Side-chain substitutions in a minibinder directed at a DUF4325 protein

The target was a DUF4325 domain-containing protein from Methylobacteriaceae, possibly a single domain of it. Its binding site was largely helical, bordered by a strand and a loop, and mixed hydrophobic side chains with lysines and other polar residues.

Target sequence: MVIRIIDIVPGADTGTQGNIVYLCLKKLLETNHVVIVSFEDIETATSSFVNAAFVQLLDVLSFLEFKDRIKVTKSGKQINDMIKTRMLQESSKIAA

Starting binder, 86 residues: SELDEAKRQIAELEEAKKQVTVPEDLAKVEAQIEEAKKAYQAFKEAEEAGNYDENDLMVYSLLKEYVKIQIAKARILIKYFVAKHQ

Folding the sequences together gives this model.
Amino acid sequence: MVIRIIDIVPGADTGTQGNIVYLCLKKLLETNHVVIVSFEDIETATSSFVNAAFVQLLDVLSFLEFKDRIKVTKSGKQINDMIKTRMLQESSKIAA
Amino acid sequence: SELDEAKRQIAELEEAKKQVTVPEDLAKVEAQIEEAKKAYQAFKEAEEAGNYDENDLMVYSLLKEYVKIQIAKARILIKYFVAKHQ
Repeated sequence: MVIRIIDIVPGADTGTQGNIVYLCLKKLLETNHVVIVSFEDIETATSSFVNAAFVQLLDVLSFLEFKDRIKVTKSGKQINDMIKTRMLQESSKIAA
Repeated sequence: SELDEAKRQIAELEEAKKQVTVPEDLAKVEAQIEEAKKAYQAFKEAEEAGNYDENDLMVYSLLKEYVKIQIAKARILIKYFVAKHQ
């Protein structure tokens, strides 16, 4: 299953946009083992967007499940670095 | 290699957990060590696959750091519980 973020929201700039994407991804993961997320026509993403759209998925997926089930395509270096940084920041938190 | 280093550090965690004597504390340590082992296995598989596209390189870099984080969390947790009972 491939989705384009630009088909859902006008950009990757806000937490509100991120939360809309999150709800869509969560629904798609119910019926698709892998969801491919395309950043086609999106050049940058804010931390607010990435936190809402991707980091929030860790509420329902383990980190390693996220790695296996979410594939990001057509993302530039800034977007990839933002996703990596935010996901690793969240995974460094101690739950005890 | 980083893979060999992670393997050695996980072995050190298995030895160090023996200092944690309260069963509930040990269970938390063992859960964190298990997550480190899962992370190690995923990193090993990614390194052996030799992924080439930009997403694969991001995922490889992500896994490399993730295993280090899980090992560090386990080490911190052991130190906390050992200090708690001294």

All structures were computed, and every statement about binding came from a prediction of the interface rather than from a measurement. The starting binder laid its third helix along the site, from the target's Val72 and Asn80, past Phe63 and Leu88, to Ile94. Each mutant was made from the running best, initially this design, and all substitutions were in the binder.

Owing to D53T and N55Q, the predicted complex strengthened. Loop position 53 had no stable target contact as either residue. On the third helix, Asn55 had hydrogen-bonded to the backbone of target Val72, which Gln55 only grazed, while binder Gln70 gained a hydrogen bond to the backbone of target Ser91. That distant bond may have outweighed the loss. Both substitutions were kept.

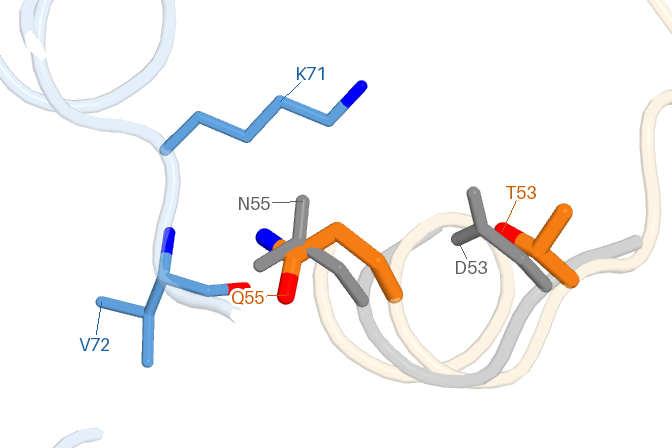
N55Q and D53T near target Lys71 and Val72, with old side chains in gray, new ones in orange and target residues in blue. Each close-up shows one of several predicted models, with close polar atoms joined by dashes; a bond that most other predictions lack is treated as absent in the text.

The mutant with A39G and E47D was expected to bind more tightly than the running best. Both positions lay on the second helix, where residue 39 brushed target Leu64 before and after, and residue 47 never engaged the target steadily. The contacts did not explain the gain, and the pair was carried forward.

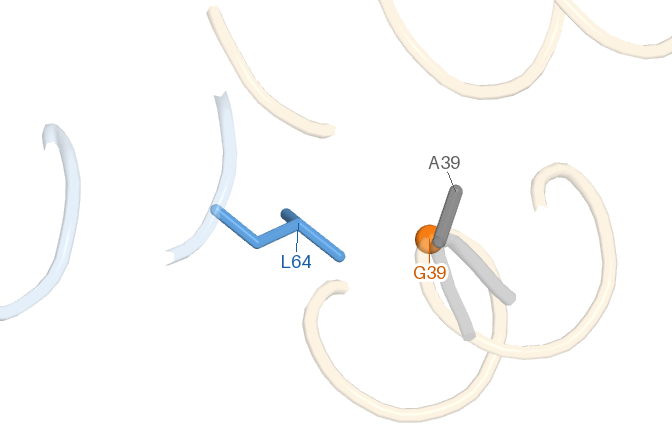
A39G beside target Leu64.

N51Q, M58F and L77I yielded a binder predicted to grip the target more firmly. Loop residue 51 stayed out of the interface. Met58 had rested on target Asn80, whereas Phe58 also reached Ile83 and Lys84, and Ile77 met target Ile94 where Leu77 had made no lasting contact. Added nonpolar packing toward both ends of the helix probably helped, though no substitution was tested alone. This mutant became the running best.

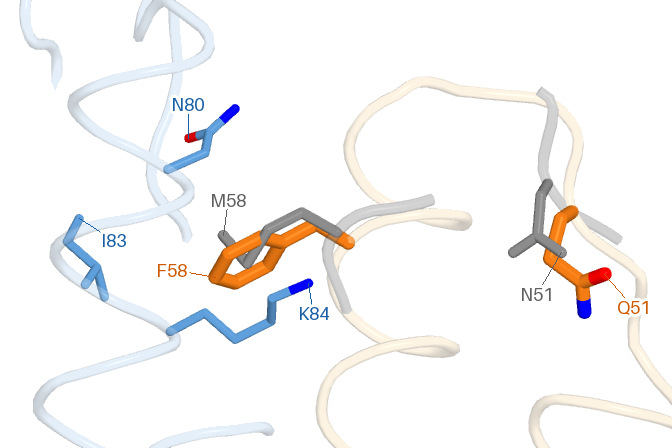
M58F and N51Q with target Asn80, Ile83 and Lys84.

The binder carrying E35D and E65D matched the running best in predicted binding. On the second helix, Asp35 gave up a faint contact with target Leu64. Asp65 still lay against target Leu88, as Glu65 had, and added a salt bridge to target Lys84. The new charge pair brought no net advantage, and neither substitution was retained.

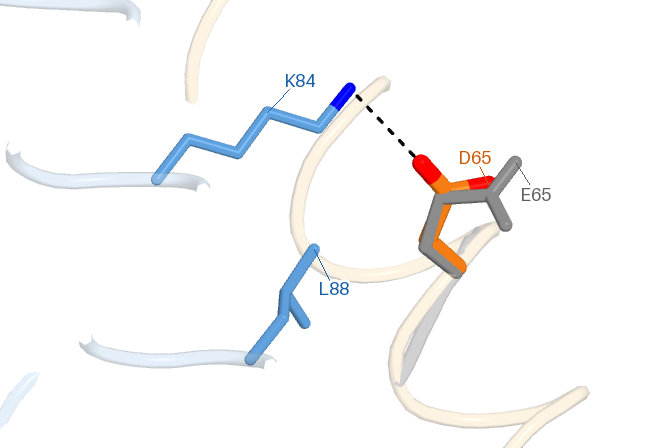
E65D with target Lys84 and Leu88.

Following L62I and L63N, predicted affinity fell sharply. Leu62 had nestled against target Phe63, Lys84 and Leu88, but Ile62, which branches closer to the backbone, missed Leu88. Asn63 replaced the packing of Leu63 against target Lys67 with a hydrogen bond. Binder Val59 and Ile77 also lost their respective contacts with target Lys67 and Ile94, suggesting that the polar bond could not repay the lost packing.

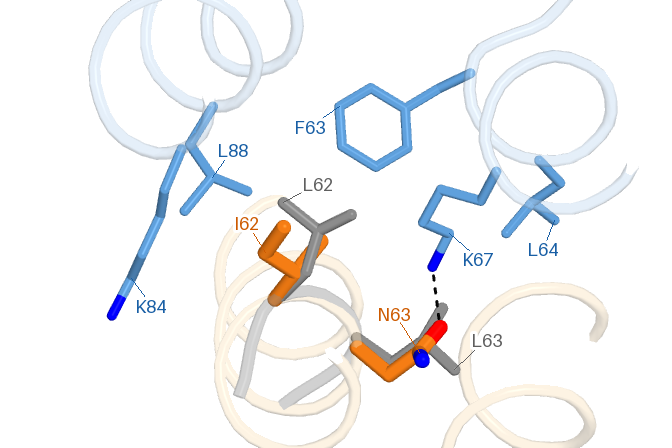
L62I and L63N with target Phe63, Leu64, Lys67, Lys84 and Leu88.

With G39N and L63E, the modelled complex weakened greatly. Gly39 had sat at the edge of target Leu64, and Leu63 against target Lys67. The mutant could not be placed reliably, so its contacts were unknown. Although glutamate can pair with lysine, position 63 may have been better served by covering the lysine's hydrocarbon stem.

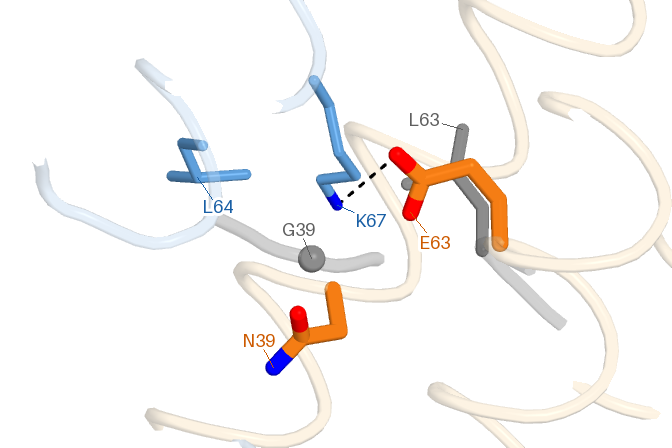
L63E and G39N near target Leu64 and Lys67.

The mutant combining E65L, I69W and Q70Y was expected to bind far less tightly than the running best, and it found no dependable pose. Glu65 and Ile69 had both leaned on target Leu88, with Ile69 also touching Ser92, and Gln70 had bonded to the target backbone at Ser91. Large aromatic rings may have crowded this stretch, though the lost charge could also have mattered.

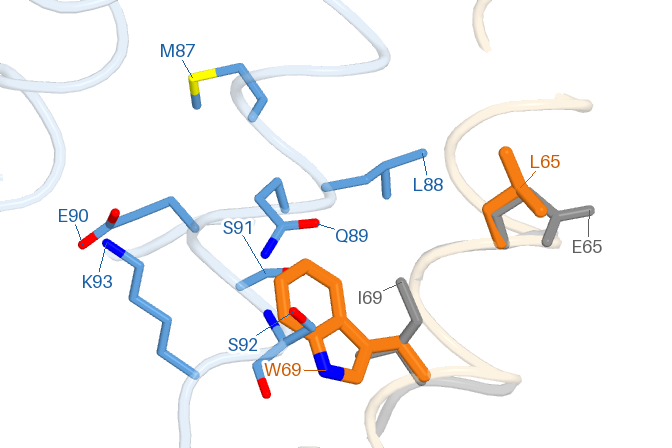
I69W and E65L laid onto the earlier pose, beside target Met87 through Lys93.

L62Y and K73T gave a binder with a much looser predicted grip. Leu62 had occupied the patch around target Phe63 and Leu88. Lys73 had hydrogen-bonded to the target backbone at Ser91 and Lys93 while lying along Ser92 and Ile94. No trustworthy pose emerged, but tyrosine was plausibly too bulky for the first role and threonine too short for the second.

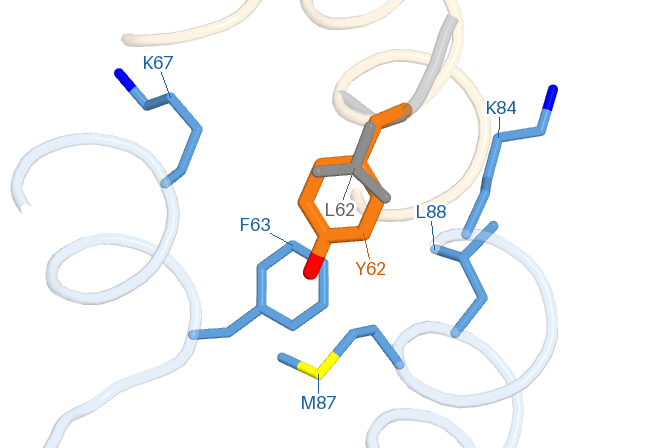
L62Y laid onto the earlier pose, among target Phe63, Lys67, Lys84, Met87 and Leu88.

Carrying F58L and E65Q, the binder fell far short of the running best in predicted binding, and its placement was uncertain. The substitutions removed the ring that had spanned target Asn80, Ile83 and Lys84 and neutralized the acidic side chain beside target Leu88. Either loss could have been responsible.

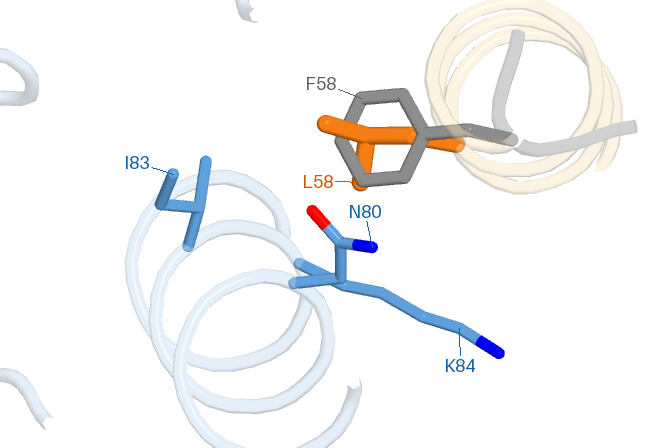
F58L with target Asn80, Ile83 and Lys84.

Computed affinity after F58Q, E65V and I69T decreased steeply, with no reliable pose to inspect. The same ring and charge were gone, and a smaller, polar threonine replaced the isoleucine that had covered target Leu88 and Ser92. The three effects could not be separated.

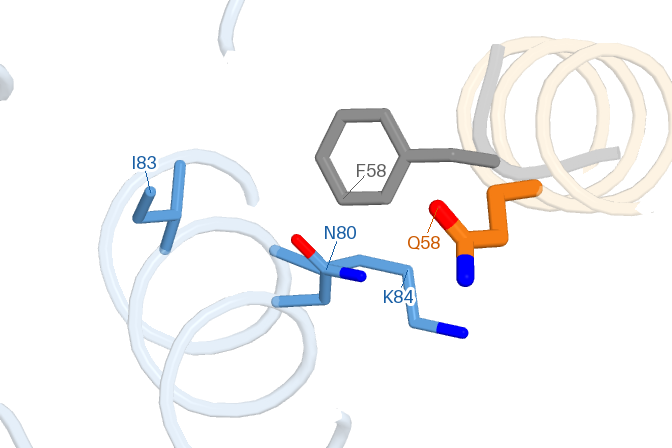
F58Q laid onto the earlier pose, with target Asn80, Ile83 and Lys84.

Owing to E35D and I69T, the predicted complex became much weaker. Asp35 again lost its light touch on target Leu64, while Thr69 kept target Ser92 but let go of Leu88. Because E35D had been tolerated alongside E65D, the likelier cause was I69T and the hydrophobic contact it gave up.

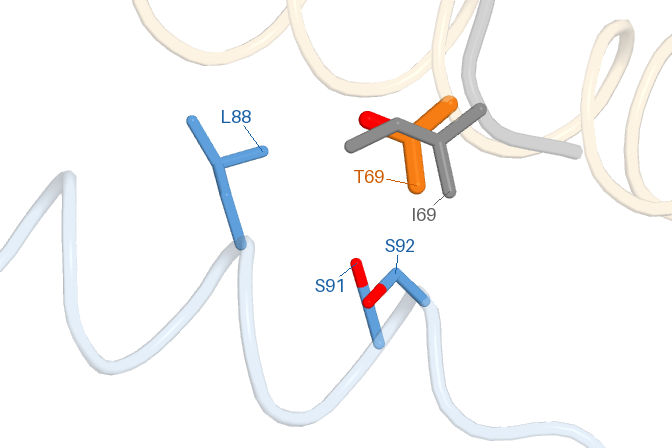
I69T with target Leu88, Ser91 and Ser92.

The S61I and L63M mutant was expected to bind about as well as the running best. Ile61 exchanged the serine's hydrogen bond to target Lys84 for packing against it. Met63 preserved the contact with target Lys67 and extended to Leu64, on which binder Lys38 now also settled. These nonpolar replacements appeared acceptable, but the extra contacts gave no clear benefit and the pair was not adopted.

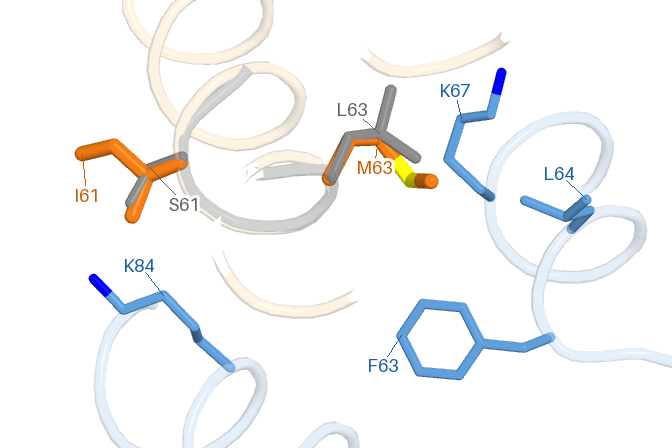
L63M and S61I with target Phe63, Leu64, Lys67 and Lys84.

I69W and K73R produced a binder predicted to hold the target far less firmly, and no convincing pose was found. Tryptophan may have overfilled the space Ile69 had used beside target Leu88 and Ser92. Arginine kept the charge of Lys73, but its broader head might not have reproduced the bonds to the target backbone.

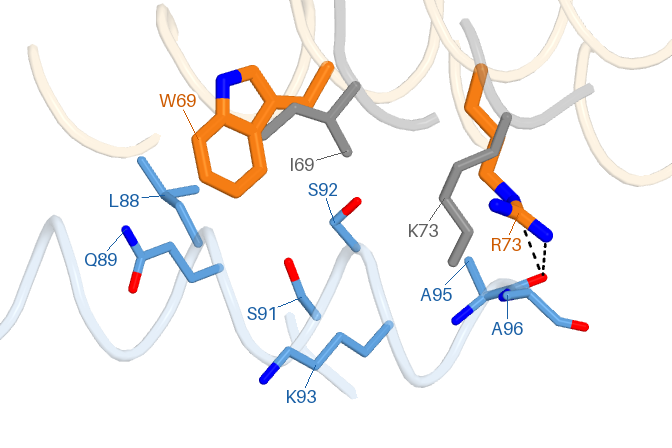
K73R and I69W with target residues including Leu88, Ser91, Ser92 and Lys93.

The binder bearing S61Y and I76W underperformed the running best in predicted binding. Tyr61 lost the serine's hydrogen bond to target Lys84 and, unlike Ile61, put no stable contact in its place. Trp76 lay against target Ile94 as Ile76 had. The contacts thus pointed toward position 61, without excluding a cost from the larger residue at 76.

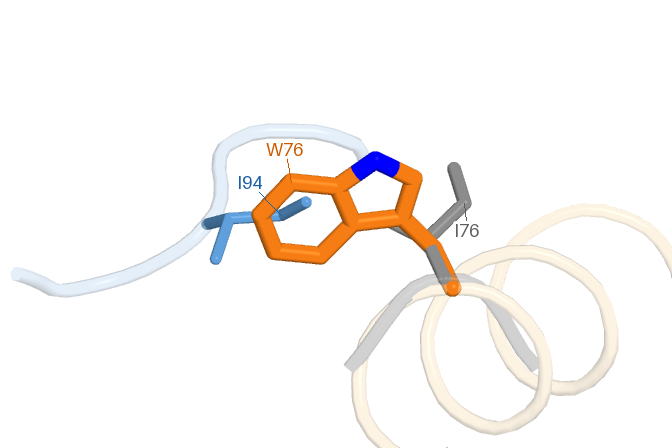
I76W beside target Ile94.

Following F58Y and I77F, modelled affinity dropped far below that of the running best. Tyr58 retained target Asn80 and Lys84 but lost Ile83. Phe77 still met target Ile94, yet the pose shifted, parting binder Ile76 from that residue and binder Lys73 from target Ser92. The added hydroxyl or the new ring may have pushed the helix out of position.

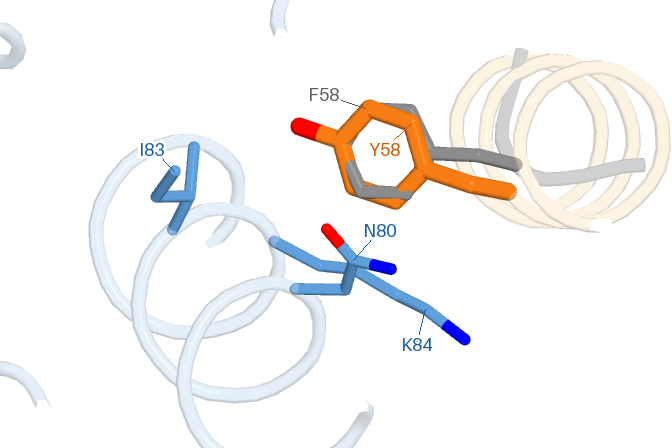
F58Y with target Asn80, Ile83 and Lys84.

With E35F and K38M, the computed complex weakened severely and had no well-defined arrangement. Glu35 and Lys38, both on the second helix, had only skimmed target Leu64. Such marginal contacts did not explain the cost of making these charged positions hydrophobic.

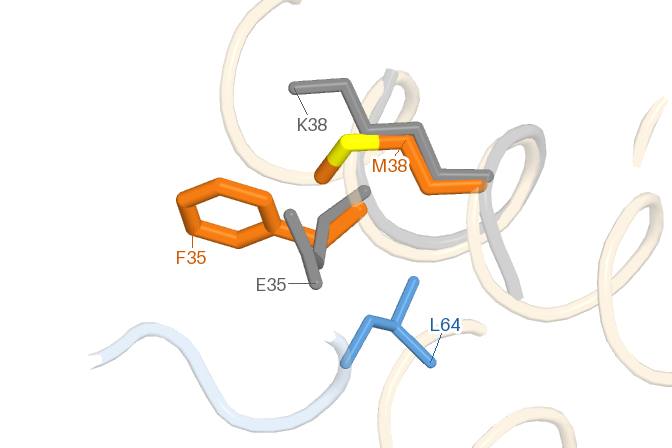
K38M and E35F laid onto the earlier pose, near target Leu64.

The E35Q and E65Q mutant was expected to bind much less tightly than the running best. It adopted a different pose, in which residue 35 grazed target Asp59 instead of Leu64, and residue 65 moved from target Leu88 to Val55 and Met87. Since glutamine is close to glutamate in size, one or both negative charges probably helped orient the binder on this lysine-bearing site.

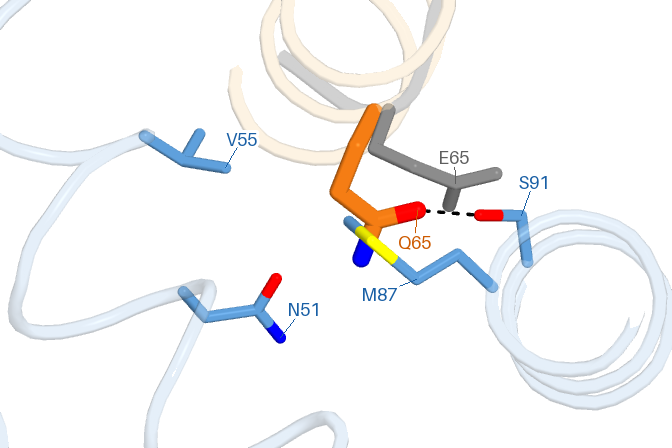
E65Q with the old binder laid onto the new pose, near target Asn51, Val55, Met87 and Ser91.

L62R and L63V yielded a binder whose predicted grip was far weaker and whose position could not be established. Arginine brought a charge to where Leu62 had met target Phe63, Lys84 and Leu88, a setting likely to be unfavorable to it. Valine may also have been too short to cover target Lys67 as Leu63 had.

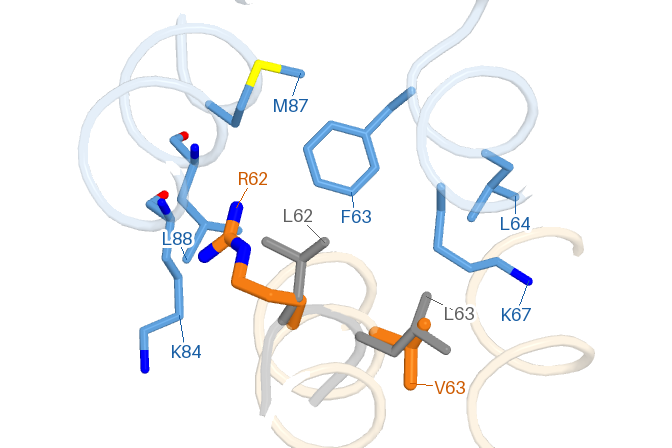
L62R and L63V laid onto the earlier pose, with target residues including Phe63, Lys67, Lys84 and Leu88.

The best design overall was therefore the third mutant, which had accumulated A39G, E47D, N51Q, D53T, N55Q, M58F and L77I. Its interface was modelled with confidence, and it was predicted to bind far better than the starting design.

Final sequence: SELDEAKRQIAELEEAKKQVTVPEDLAKVEAQIEEAKKGYQAFKEADEAGQYTEQDLFVYSLLKEYVKIQIAKARIIIKYFVAKHQ

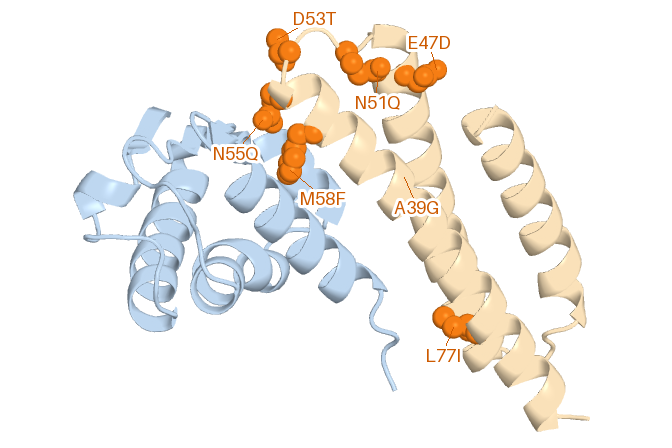
The final complex, with the target in pale blue, the binder in pale orange and side chains that differ from the start as orange spheres.

Taken together, the predictions favored an interface carried by the binder's third helix, although the preferences at single positions were inferred from grouped substitutions. The preferred packing face had phenylalanine at 58 against target Asn80, Ile83 and Lys84, leucine at 62 against Phe63, Lys84 and Leu88, and isoleucine at 69 against Leu88 and Ser92. Binder Val59 and a leucine or methionine at 63 covered target Lys67, while binder Tyr66, never varied, lay on target Phe63, Leu64 and Ser91. Farther along, binder Gln70 and Lys73 supplied hydrogen bonds to the target backbone, and isoleucines at 76 and 77 met target Ile94. An acidic residue was favored at 65, as was a side chain at 61 able to engage target Lys84.

The predictions argued against enlarging binder residues 62 and 69, placing polar groups at 58, 62, 63 or 69, replacing Lys73, or stripping charge from 35, 38 and 65. They favored side chains that extended the packing while leaving the helix seated as it was.